The target is adenylate kinase from Actinomycetes.

Target sequence: MNRVAVVGSGGSGKSHVARELGRLLQAPVTHLDAVYFDDEWNTLPPEKFEAAQRELVSEPSWVIDGNYNSSLHVRLEACDTVVIMDVSTPAALWGILSRQVRHGAGQHQQGVYNRIHWGVVRYVATYRRKMRPQVLAKISQYGTGKQVMFLNSRAQTKRWLQQLAANR

Starting antibody Fv, numbered sequentially along each chain: VH: QVQLVQSGAEVKKPGSSVKVSCKASGYTFAHYPLHWVRQAPGQGLEWMGIINIDNFLPYYNQRFKGRVTITADESTSTAYMELSSLRSEDTAVYYCARQGDGGSDIDYWGQGTLVTVSS VL: DIVMTQTPLSLSVTPGQPASISCRSSQSELYKDKNPSVHWYLQKPGQSPQLLIYKTSNRASGVPDRFSGSGSGTDFTLKISRVEAEDVGVYYCMQFVDLVATFGQGTKLEIK

Here is the predicted structure of the unmutated complex.
């Protein structure tokens, strides 16, 4: 396991898993949201965003966290492992709420305090209905011969990371 | 050619909800975030929220206190904005607008949808 | 929360004369180390807004060269070197920071 793509809904813990994998594998970790926005809050044009990902995946080891389905093929072609954060809708919503309570809402800093409200509920529910099948289809298309790991709960995720740490 | 075509004008009663549609064409829908902006009669532009269609992640203006829901359907290249618990001060023209290649600008706007809230 | 303040709120200009509109951004506690760009829009009567200037100083496609933008930090300016009748409308500055777009109040430009 040297080149790992991590995908999943917001609130599923994918950024945490990505950071832990980076530590365990001694691999650079990239969160695609931080690539998508530059230092002046400009988003990258689609061609530049894809090119940035092609540069990131050219390295011998990496962990890349992010959904961005239109360019997911770039990560899937180059990875040896894909980790799918496939938690239930209630668990994902609880993760979002817990993060905001512990760390302050990121949205309060920019006036988007209501991220957790009905719009967030619809986002999380829609992920399992619309986005998850598209991700799984791309994994079927590009993931032949790759390790595929489904993580369905916080407890399963913790046990899996502990197993990886013990086997190194 | 980039186009954003919105649904027609609506008249609503206070306390109800409205859902405005915005059909995109002429570009790859998932590649560009969409904004919703409204303008009350004789007033300035008020930003309501944004959706990143590629990851289905919306962000909302705090002023709306959770009354706004922004969604998208990639299969039809259509975004939606739903505003609930309507009040008379929600009478406005509602615009959808695409985030531009400059990365923080808005480059194409829909024609606008007049929503009138009256008792 | 960023507030964009435009001055003046209204201009009445003789055709052929210059015009200048200022936009001041309140600095966000969360974004002190960055200098985000400002974008300028014109809304002509009865129309949707249209992009004039993006990233502080770049003219959008099809915008005449009599329009120019400048500024840095918290202070930004839109200049029209020679106002024409088609320039009538309301001008808005906008800044996009941390997924939030904030518009100024608007400056109405009229012809004398």
């Amino acid at each position: 396991m040297n080149r790992v793509a991590v995908v999943g809904s917001g609130g599923s813990g994918k950024s945490h898993v990505a950071r832990e994998l980076g530590r365990l594998l001694q691999a650079p970790v990239t969160h695609l949201d931080a690539v998508y926005f530059d230092d002046e809050w400009n988003t990258l044009p689609p061609e530049k965003f894809e090119a940035a990902q092609r540069e990131l995946v050219s390295e011998p080891s990496w962990v890349i966290d992010g959904n961005y389905n239109s360019s997911l093929h770039v990560r899937l072609e180059a990875c040896d492992t894909v980790v799918i954060m496939d938690v239930s809708t209630p668990a994902a919503l609880w993760g979002i709420l817990s993060r905001q309570v512990r760390h302050g809402a990121g949205q309060h800093q920019q006036g988007v305090y209501n991220r957790i409200h009905w719009g967030v509920v619809r986002y999380v529910a829609t992920y399992r209905r619309k986005m998850r099948p598209q991700v799984l289809a791309k994994i079927s298309q590009y993931g032949t011969g790759k390790q595929v790991m489904f993580l369905n709960s916080r407890a399963q995720t913790k046990r899996w990371l502990q197993q990886l740490a013990a086997n190194r | 050619q980039v186009q954003l075509v919105q649904s027609g004008a609506e008249v609503k009663k206070p306390g109800s909800s409205v859902k405005v549609s915005c059909k995109a064409s002429g570009y790859t829908f998932a590649h560009y975030p969409l904004h919703w902006v409204r303008q009350a009669p004789g007033q300035g532009l008020e930003w309501m929220g944004i959706i990143n269609i590629d990851n289905f992640l919306p962000y909302y203006n705090q002023r709306f206190k959770g009354r706004v829901t922004i969604t998208a359907d990639e299969s039809t290249s259509t975004a939606y904005m739903e505003l609930s618990s309507l009040r008379s001060e929600d009478t406005a023209v509602y615009y959808c607008a695409r985030q531009g290649d400059g990365g923080s600008d808005i480059d194409y706007w829909g024609q606008g949808t007049l929503v009138t809230v009256s008792s | 929360d960023i507030v964009m303040t435009q001055t003046p709120l209204s201009l009445s200009v003789t055709p052929g004369q210059p015009a200048s509109i200022s936009c001041r951004s309140s600095q966000s506690e969360l974004y002190k180390d960055k200098n985000p760009s400002v974008h300028w829009y014109l809304q002509k009567p009865g129309q949707s807004p249209q992009l004039l200037i993006y990233k502080t100083s770049n003219r959008a496609s099809g915008v005449p060269d009599r329009f120019s933008g400048s500024g840095s930090g918290t202070d930004f300016t839109l200049k029209i070197s020679r106002v024409e009748a088609e320039d009538v409308g309301v001008y808005y500055c906008m800044q996009f920071v941390d997924l939030v777009a904030t518009f100024g109040q608007g400056t109405k430009l009229e012809i004398k």

Nothing here was measured; the structures and the effects on binding are all computed predictions.

## Step 1: heavy-chain G102→A

Heavy-chain G102, in CDR-H3, had no consistent contact with the target. The modeled complex suggested that alanine left binding about unchanged. The new methyl only grazed target N42, probably too little to matter, although the antibody shifted on the target. The start remained the parent sequence.

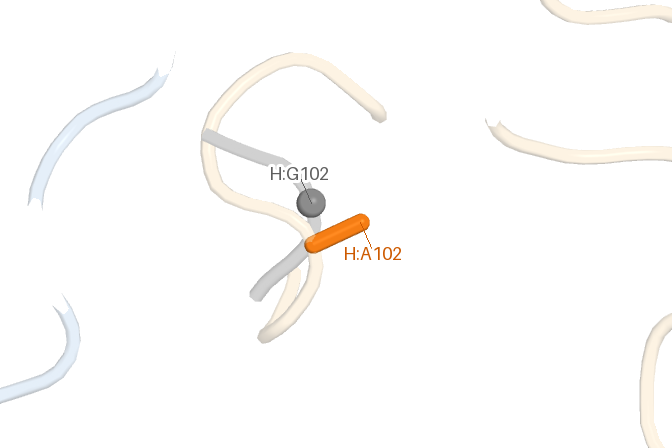
Heavy-chain G102→A, with the old side chain gray and the new one orange; target residues, blue in close-ups, are too distant to appear here. Here and below, any dashes link polar atoms that lie close in one sampled model; the text counts only contacts that most of the models share.

## Step 2: heavy-chain N55→F

Heavy-chain N55, in CDR-H2, lightly touched target Y68, Y123 and M131. The phenylalanine variant was predicted to bind more weakly than the parent sequence and was dropped. It could not be docked reliably, so no contacts explained the loss, but nearby aromatics were apparently not enough to favor another ring.

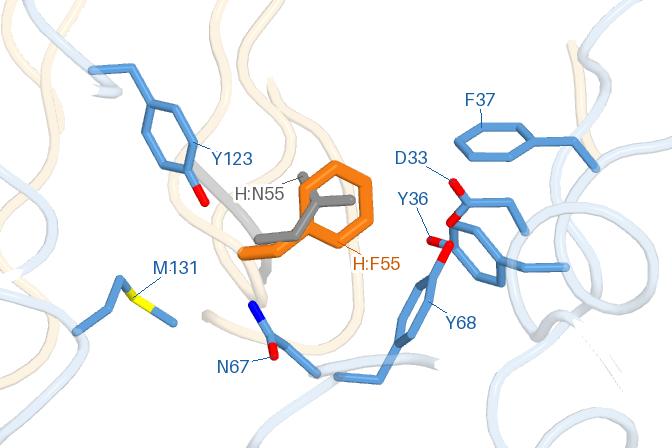
Heavy-chain N55→F among target D33, N67, Y68, Y123 and M131.

## Step 3: light-chain P36→E

Light-chain P36, in CDR-L1, just reached target E40. Per the model, glutamate probably impaired recognition, and it was not kept. The binding geometry became uncertain; repulsion from target E40 and a slacker loop were both plausible causes.

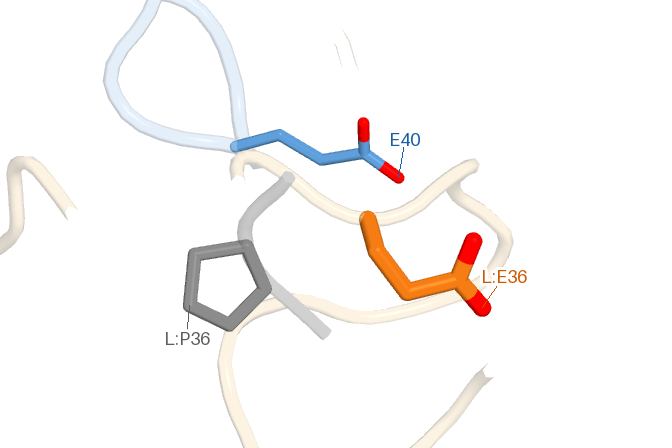
Light-chain P36→E near target E40, with the variant superimposed on the parent complex.

## Step 4: light-chain N35→K

The neighboring light-chain N35 also brushed target E40. With lysine there, affinity was expected to stay put, so the parent sequence stood. The antibody shifted and the lysine made a backbone-to-backbone hydrogen bond with target D39, but its charge found no salt bridge on this acidic loop.

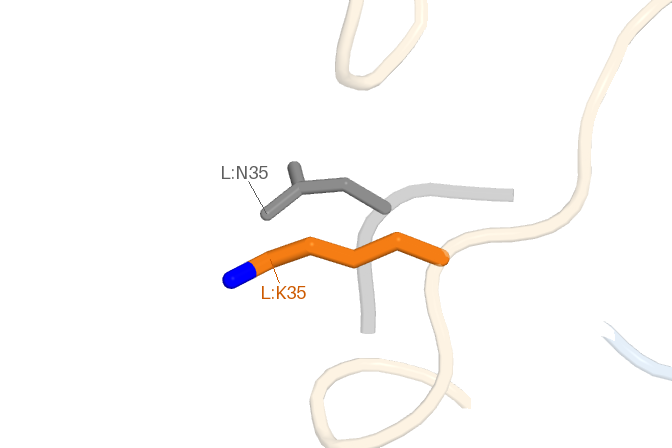
Light-chain N35→K, with no target residue near enough to draw.

## Step 5: heavy-chain F56→P

Heavy-chain F56, in CDR-H2, lay against target Y123 and M131. The modeled complex indicated that proline tightened binding, and the swap entered the parent sequence. Proline kept both partners while the antibody repositioned: heavy-chain N55 gained hydrogen bonds to target D33 and N67, and heavy-chain Q99 lost its bond to target T43. The benefit may have come from reseating the loop while keeping a nonpolar contact.

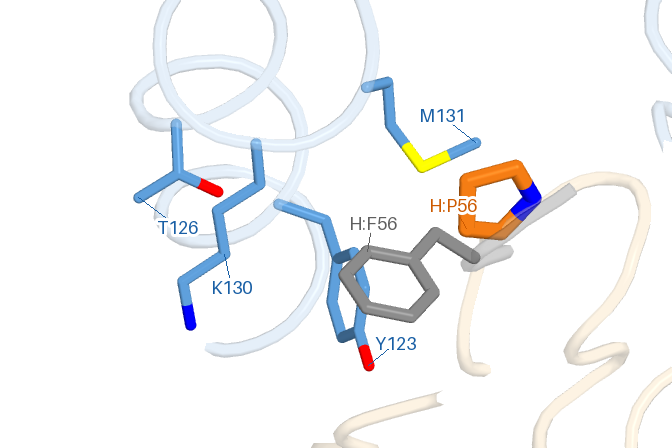
Heavy-chain F56→P beside target Y123, T126, K130 and M131.

## Step 6: heavy-chain H31→Y + N52→P

Heavy-chain H31, in CDR-H1, rested on target P46, while heavy-chain N52, in CDR-H2, skimmed target Y36 and Y68. This variant was predicted to bind far more weakly and was discarded. No dependable complex emerged. Another proline might have distorted CDR-H2, but the two swaps could not be judged separately.

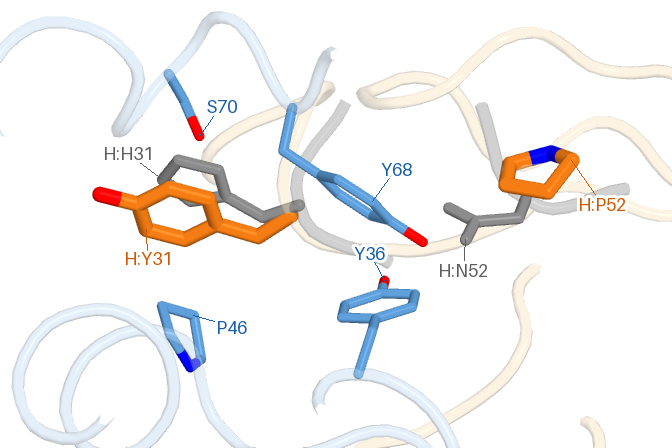
Heavy-chain H31→Y + N52→P with target Y36, P46, Y68 and S70.

## Step 7: light-chain L99→P

Light-chain L99, in CDR-L3, leaned against target F37. Per the model, proline probably impaired recognition severely, so leucine stayed. The variant had no trustworthy placement. Proline may have lacked the reach to cover that aromatic ring, or may have bent the loop.

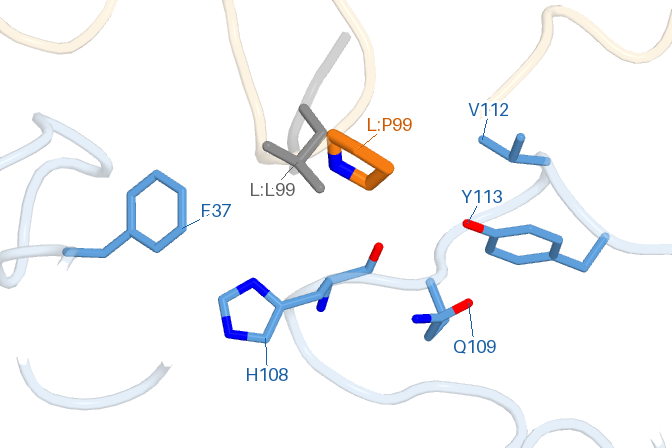
Light-chain L99→P near target F37, V112 and Y113.

## Step 8: heavy-chain D54→Y + G103→H

Heavy-chain D54, in CDR-H2, hydrogen-bonded to the backbone of target Y68, N69 and S70 and to that serine's hydroxyl. Heavy-chain G103, in CDR-H3, bonded through its backbone to target T43. With both replaced, predicted affinity fell sharply, and neither swap was kept. The complex was too uncertain to read, but a bulky ring could have disrupted either close polar contact.

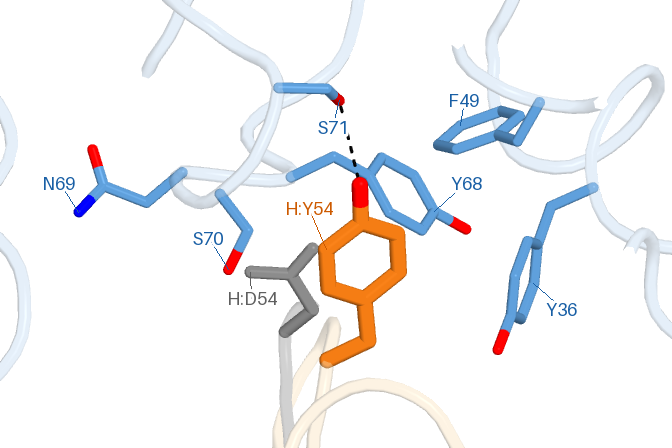
Heavy-chain D54→Y beside target Y68, N69 and S70.

## Step 9: heavy-chain N55→L + G103→Q

Heavy-chain N55 now bonded to target D33 and N67 and lay against target Y68, while heavy-chain G103 held target T43. The model suggested that the pair loosened binding greatly, and it was rejected. No reliable arrangement was found. Leucine could not supply an amide's hydrogen bonds, and glutamine may have crowded the glycine site; either could have been responsible.

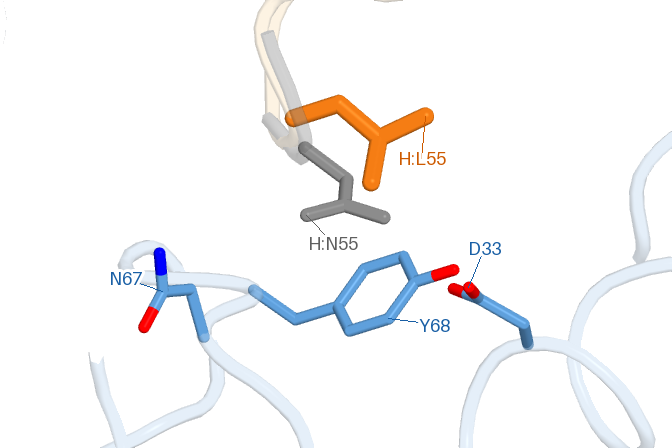
Heavy-chain N55→L with target D33, N67 and Y68.

## Step 10: heavy-chain L57→Q

Heavy-chain L57, in CDR-H2, made only glancing contact with target V120. The glutamine variant was predicted to bind more strongly and became the parent sequence. Glutamine itself merely grazed target G10, but hydrogen bonds involving backbone appeared from heavy-chain D54, N55 and G100 to target N69, N67 and T43, respectively. The gain therefore looked indirect: a polar residue at a poorly packed position may have let its neighbors settle.

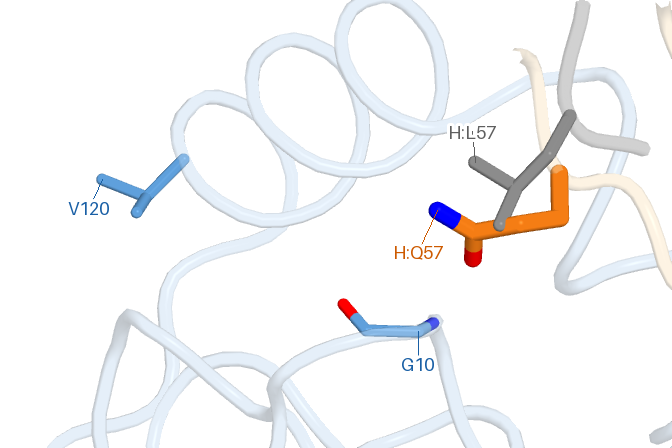
Heavy-chain L57→Q near target G10 and V120.

## Step 11: heavy-chain D54→Y + light-chain D98→Y

Heavy-chain D54 still gripped the target loop from Y68 to S70, and light-chain D98, in CDR-L3, sat against target W41. Per the model, the tyrosines probably damaged recognition badly, so both aspartates stayed. The antibody could not be placed with confidence. Both variants carrying heavy-chain D54→Y had now fared very poorly, pointing to the aspartate's hydrogen bonds, though neither isolated that swap.

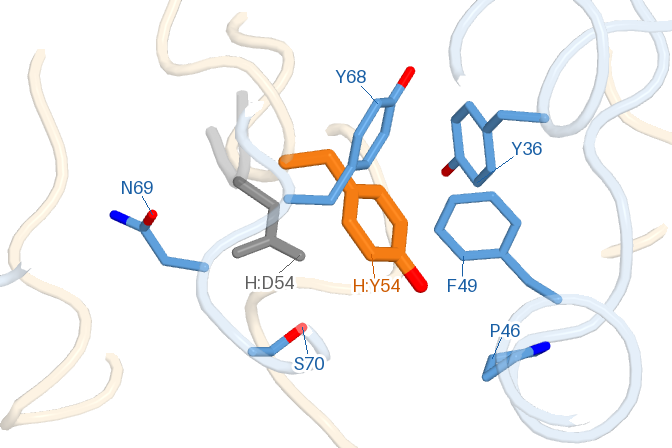
Heavy-chain D54→Y among target Y36, Y68, N69 and S70.

## Step 12: heavy-chain N52→I + P56→F

Heavy-chain N52 hydrogen-bonded to target Y68, and heavy-chain P56 rested on target M131. With isoleucine introduced and phenylalanine restored, affinity was expected to increase, and both were carried forward.

Isoleucine nestled among target Y36, F37 and Y68. Phenylalanine covered target Y123, T126, Y127 and M131, its backbone bonding to that Y123. As the antibody shifted, heavy-chain Y59 and D73 reached target D33 and K130, respectively, while heavy-chain G100 and G102 lost their bonds to target T43. Broader hydrophobic burial was the likely reason. Neither swap could take sole credit, and since proline had won earlier, the preference at heavy-chain position 56 may depend on its neighbors.

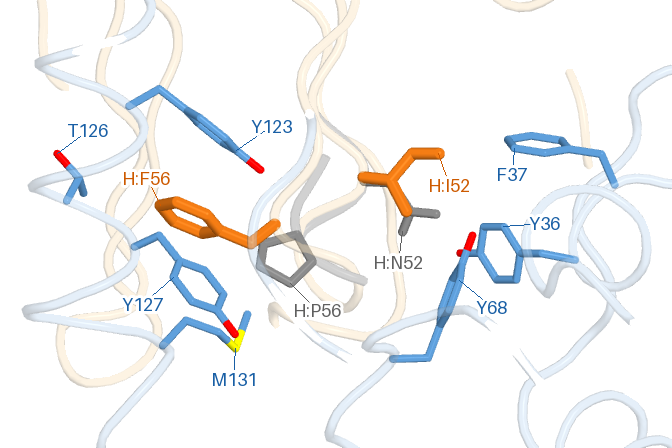
Heavy-chain N52→I + P56→F with target Y36, F37, Y68, Y123, Y127 and M131, the old binder superimposed on the new complex.

## Step 13: heavy-chain P33→L + light-chain F96→D

Heavy-chain P33, in CDR-H1, contacted target Y36 and T43; light-chain F96, in CDR-L3, met target F37 and W41. The modeled complex suggested looser binding, and the pair was dropped. Leucine traded target Y36 for F37, and aspartate left the aromatics to graze target E40. The antibody moved, gaining some hydrogen bonds but losing those from the CDR-H3 backbone to target N42 and T43. That loss and the missing aromatic packing could both have contributed.

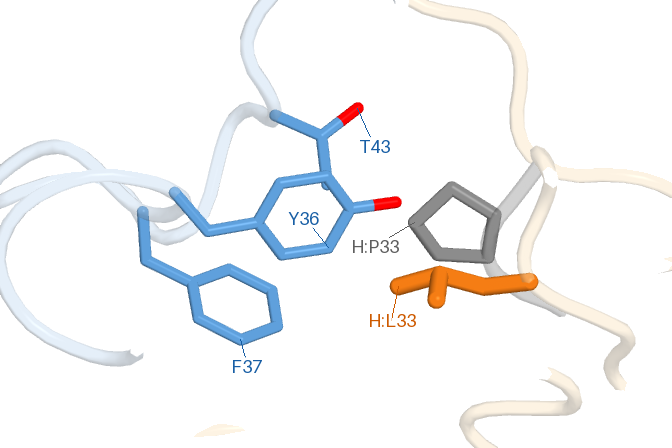
Heavy-chain P33→L beside target Y36, F37 and T43.

## Step 14: light-chain D98→F

Light-chain D98, lying against target W41, was next swapped alone. The phenylalanine variant was predicted to bind more weakly and was set aside. The ring still met target W41, but heavy-chain H31, I52 and Y59 lost contacts with target Y36, Y68 and D33, respectively. Fitting the extra bulk may have unsettled the heavy-chain side of the interface.

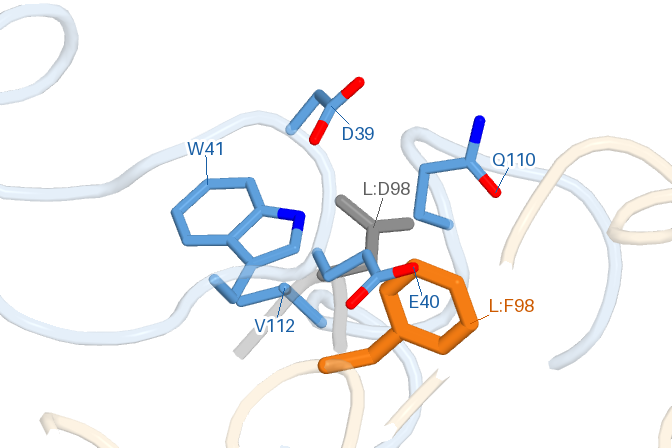
Light-chain D98→F near target D39, E40 and W41.

## Step 15: heavy-chain Y59→A

Heavy-chain Y59, in CDR-H2, hydrogen-bonded to target D33. Per the model, alanine probably left recognition intact, and the parent sequence was retained. Alanine made no lasting contact, so the tyrosine's bond seemed dispensable, perhaps because water could replace it.

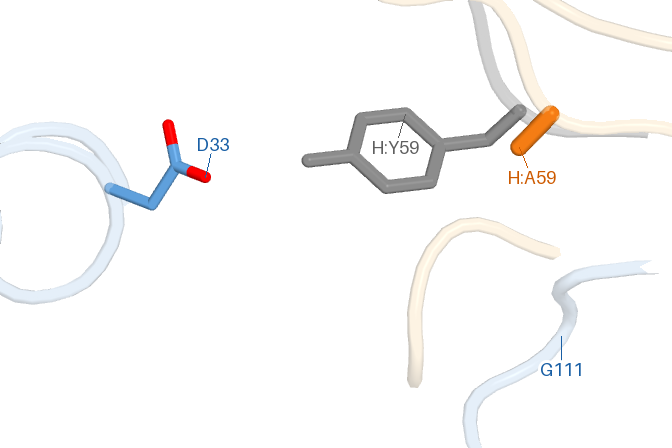
Heavy-chain Y59→A with target D33 and G111.

## Step 16: heavy-chain P33→R

Heavy-chain P33 fitted against target Y36 and T43. With arginine there, affinity was expected to decrease, so proline stayed. Arginine hydrogen-bonded to target T43 but gave up the packing, and heavy-chain H31 lost its backbone bond to target Y36. The compact ring probably suited this spot better than a long, charged chain.

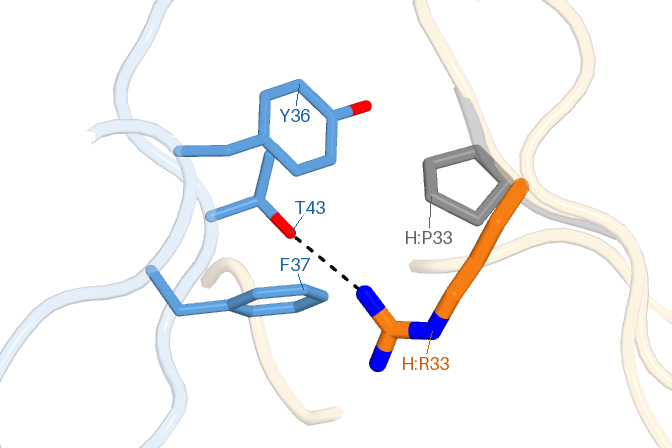
Heavy-chain P33→R beside target Y36, F37 and T43.

## Step 17: heavy-chain F56→R

Heavy-chain F56 spanned target Y123, T126, Y127 and M131. The modeled complex suggested that arginine loosened binding greatly, and it was rejected. Of those partners only M131 remained, and heavy-chain contacts with target D33, Y36 and Y68 were also lost. This largely nonpolar helical surface, which had accepted phenylalanine and proline, seemed ill suited to a flexible, charged side chain.

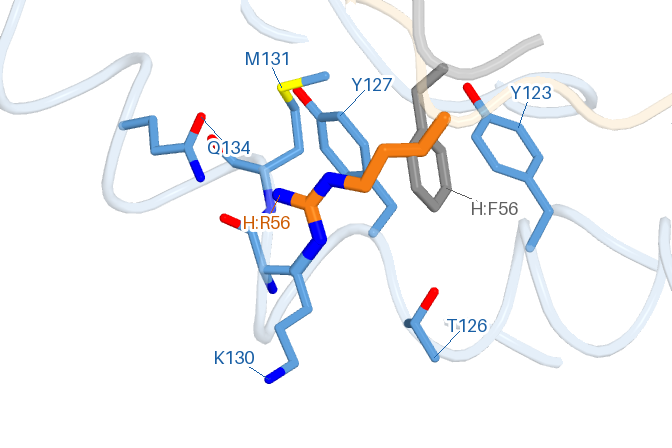
Heavy-chain F56→R among target Y123, T126, Y127, K130 and M131.

## The resulting design

The best design was the one from step 12, predicted to bind far better than the start. It differed by only heavy-chain N52→I + L57→Q, since heavy-chain position 56 had returned to phenylalanine.

Final sequence: VH: QVQLVQSGAEVKKPGSSVKVSCKASGYTFAHYPLHWVRQAPGQGLEWMGIIIIDNFQPYYNQRFKGRVTITADESTSTAYMELSSLRSEDTAVYYCARQGDGGSDIDYWGQGTLVTVSS VL: DIVMTQTPLSLSVTPGQPASISCRSSQSELYKDKNPSVHWYLQKPGQSPQLLIYKTSNRASGVPDRFSGSGSGTDFTLKISRVEAEDVGVYYCMQFVDLVATFGQGTKLEIK

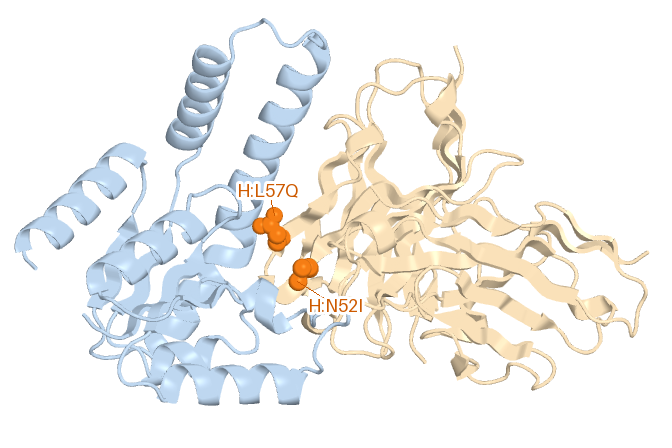
The whole final complex, with the target pale blue, the binder pale orange and the side chains that differ from the start as orange spheres.

## What this target wants

The predictions favored an interface centered on CDR-H2. Hydrophobic heavy-chain I52 and F56 covered the target's Y36, F37 and Y68 cluster and its helical surface from Y123 to M131. Between them, short polar heavy-chain D54 and N55 hydrogen-bonded to the target loop from N67 to S70. At the loosely packed heavy-chain position 57, glutamine was preferred to leucine.

Along target Y36 to T43, the model favored compact heavy-chain P33, a close backbone approach at heavy-chain G103, and nonpolar light-chain F96 and L99 against target F37 and W41. The evidence for heavy-chain I52, D54 and G103 and light-chain F96 came only from paired swaps. Heavy-chain Y59 and G102 and light-chain N35 tolerated the swaps tried.

The predictions argued against arginine at heavy-chain 33 or 56, large or greasy replacements at heavy-chain 54, 55 or 103, and, in the light chain, glutamate at 36, an aromatic at 98 or proline at 99.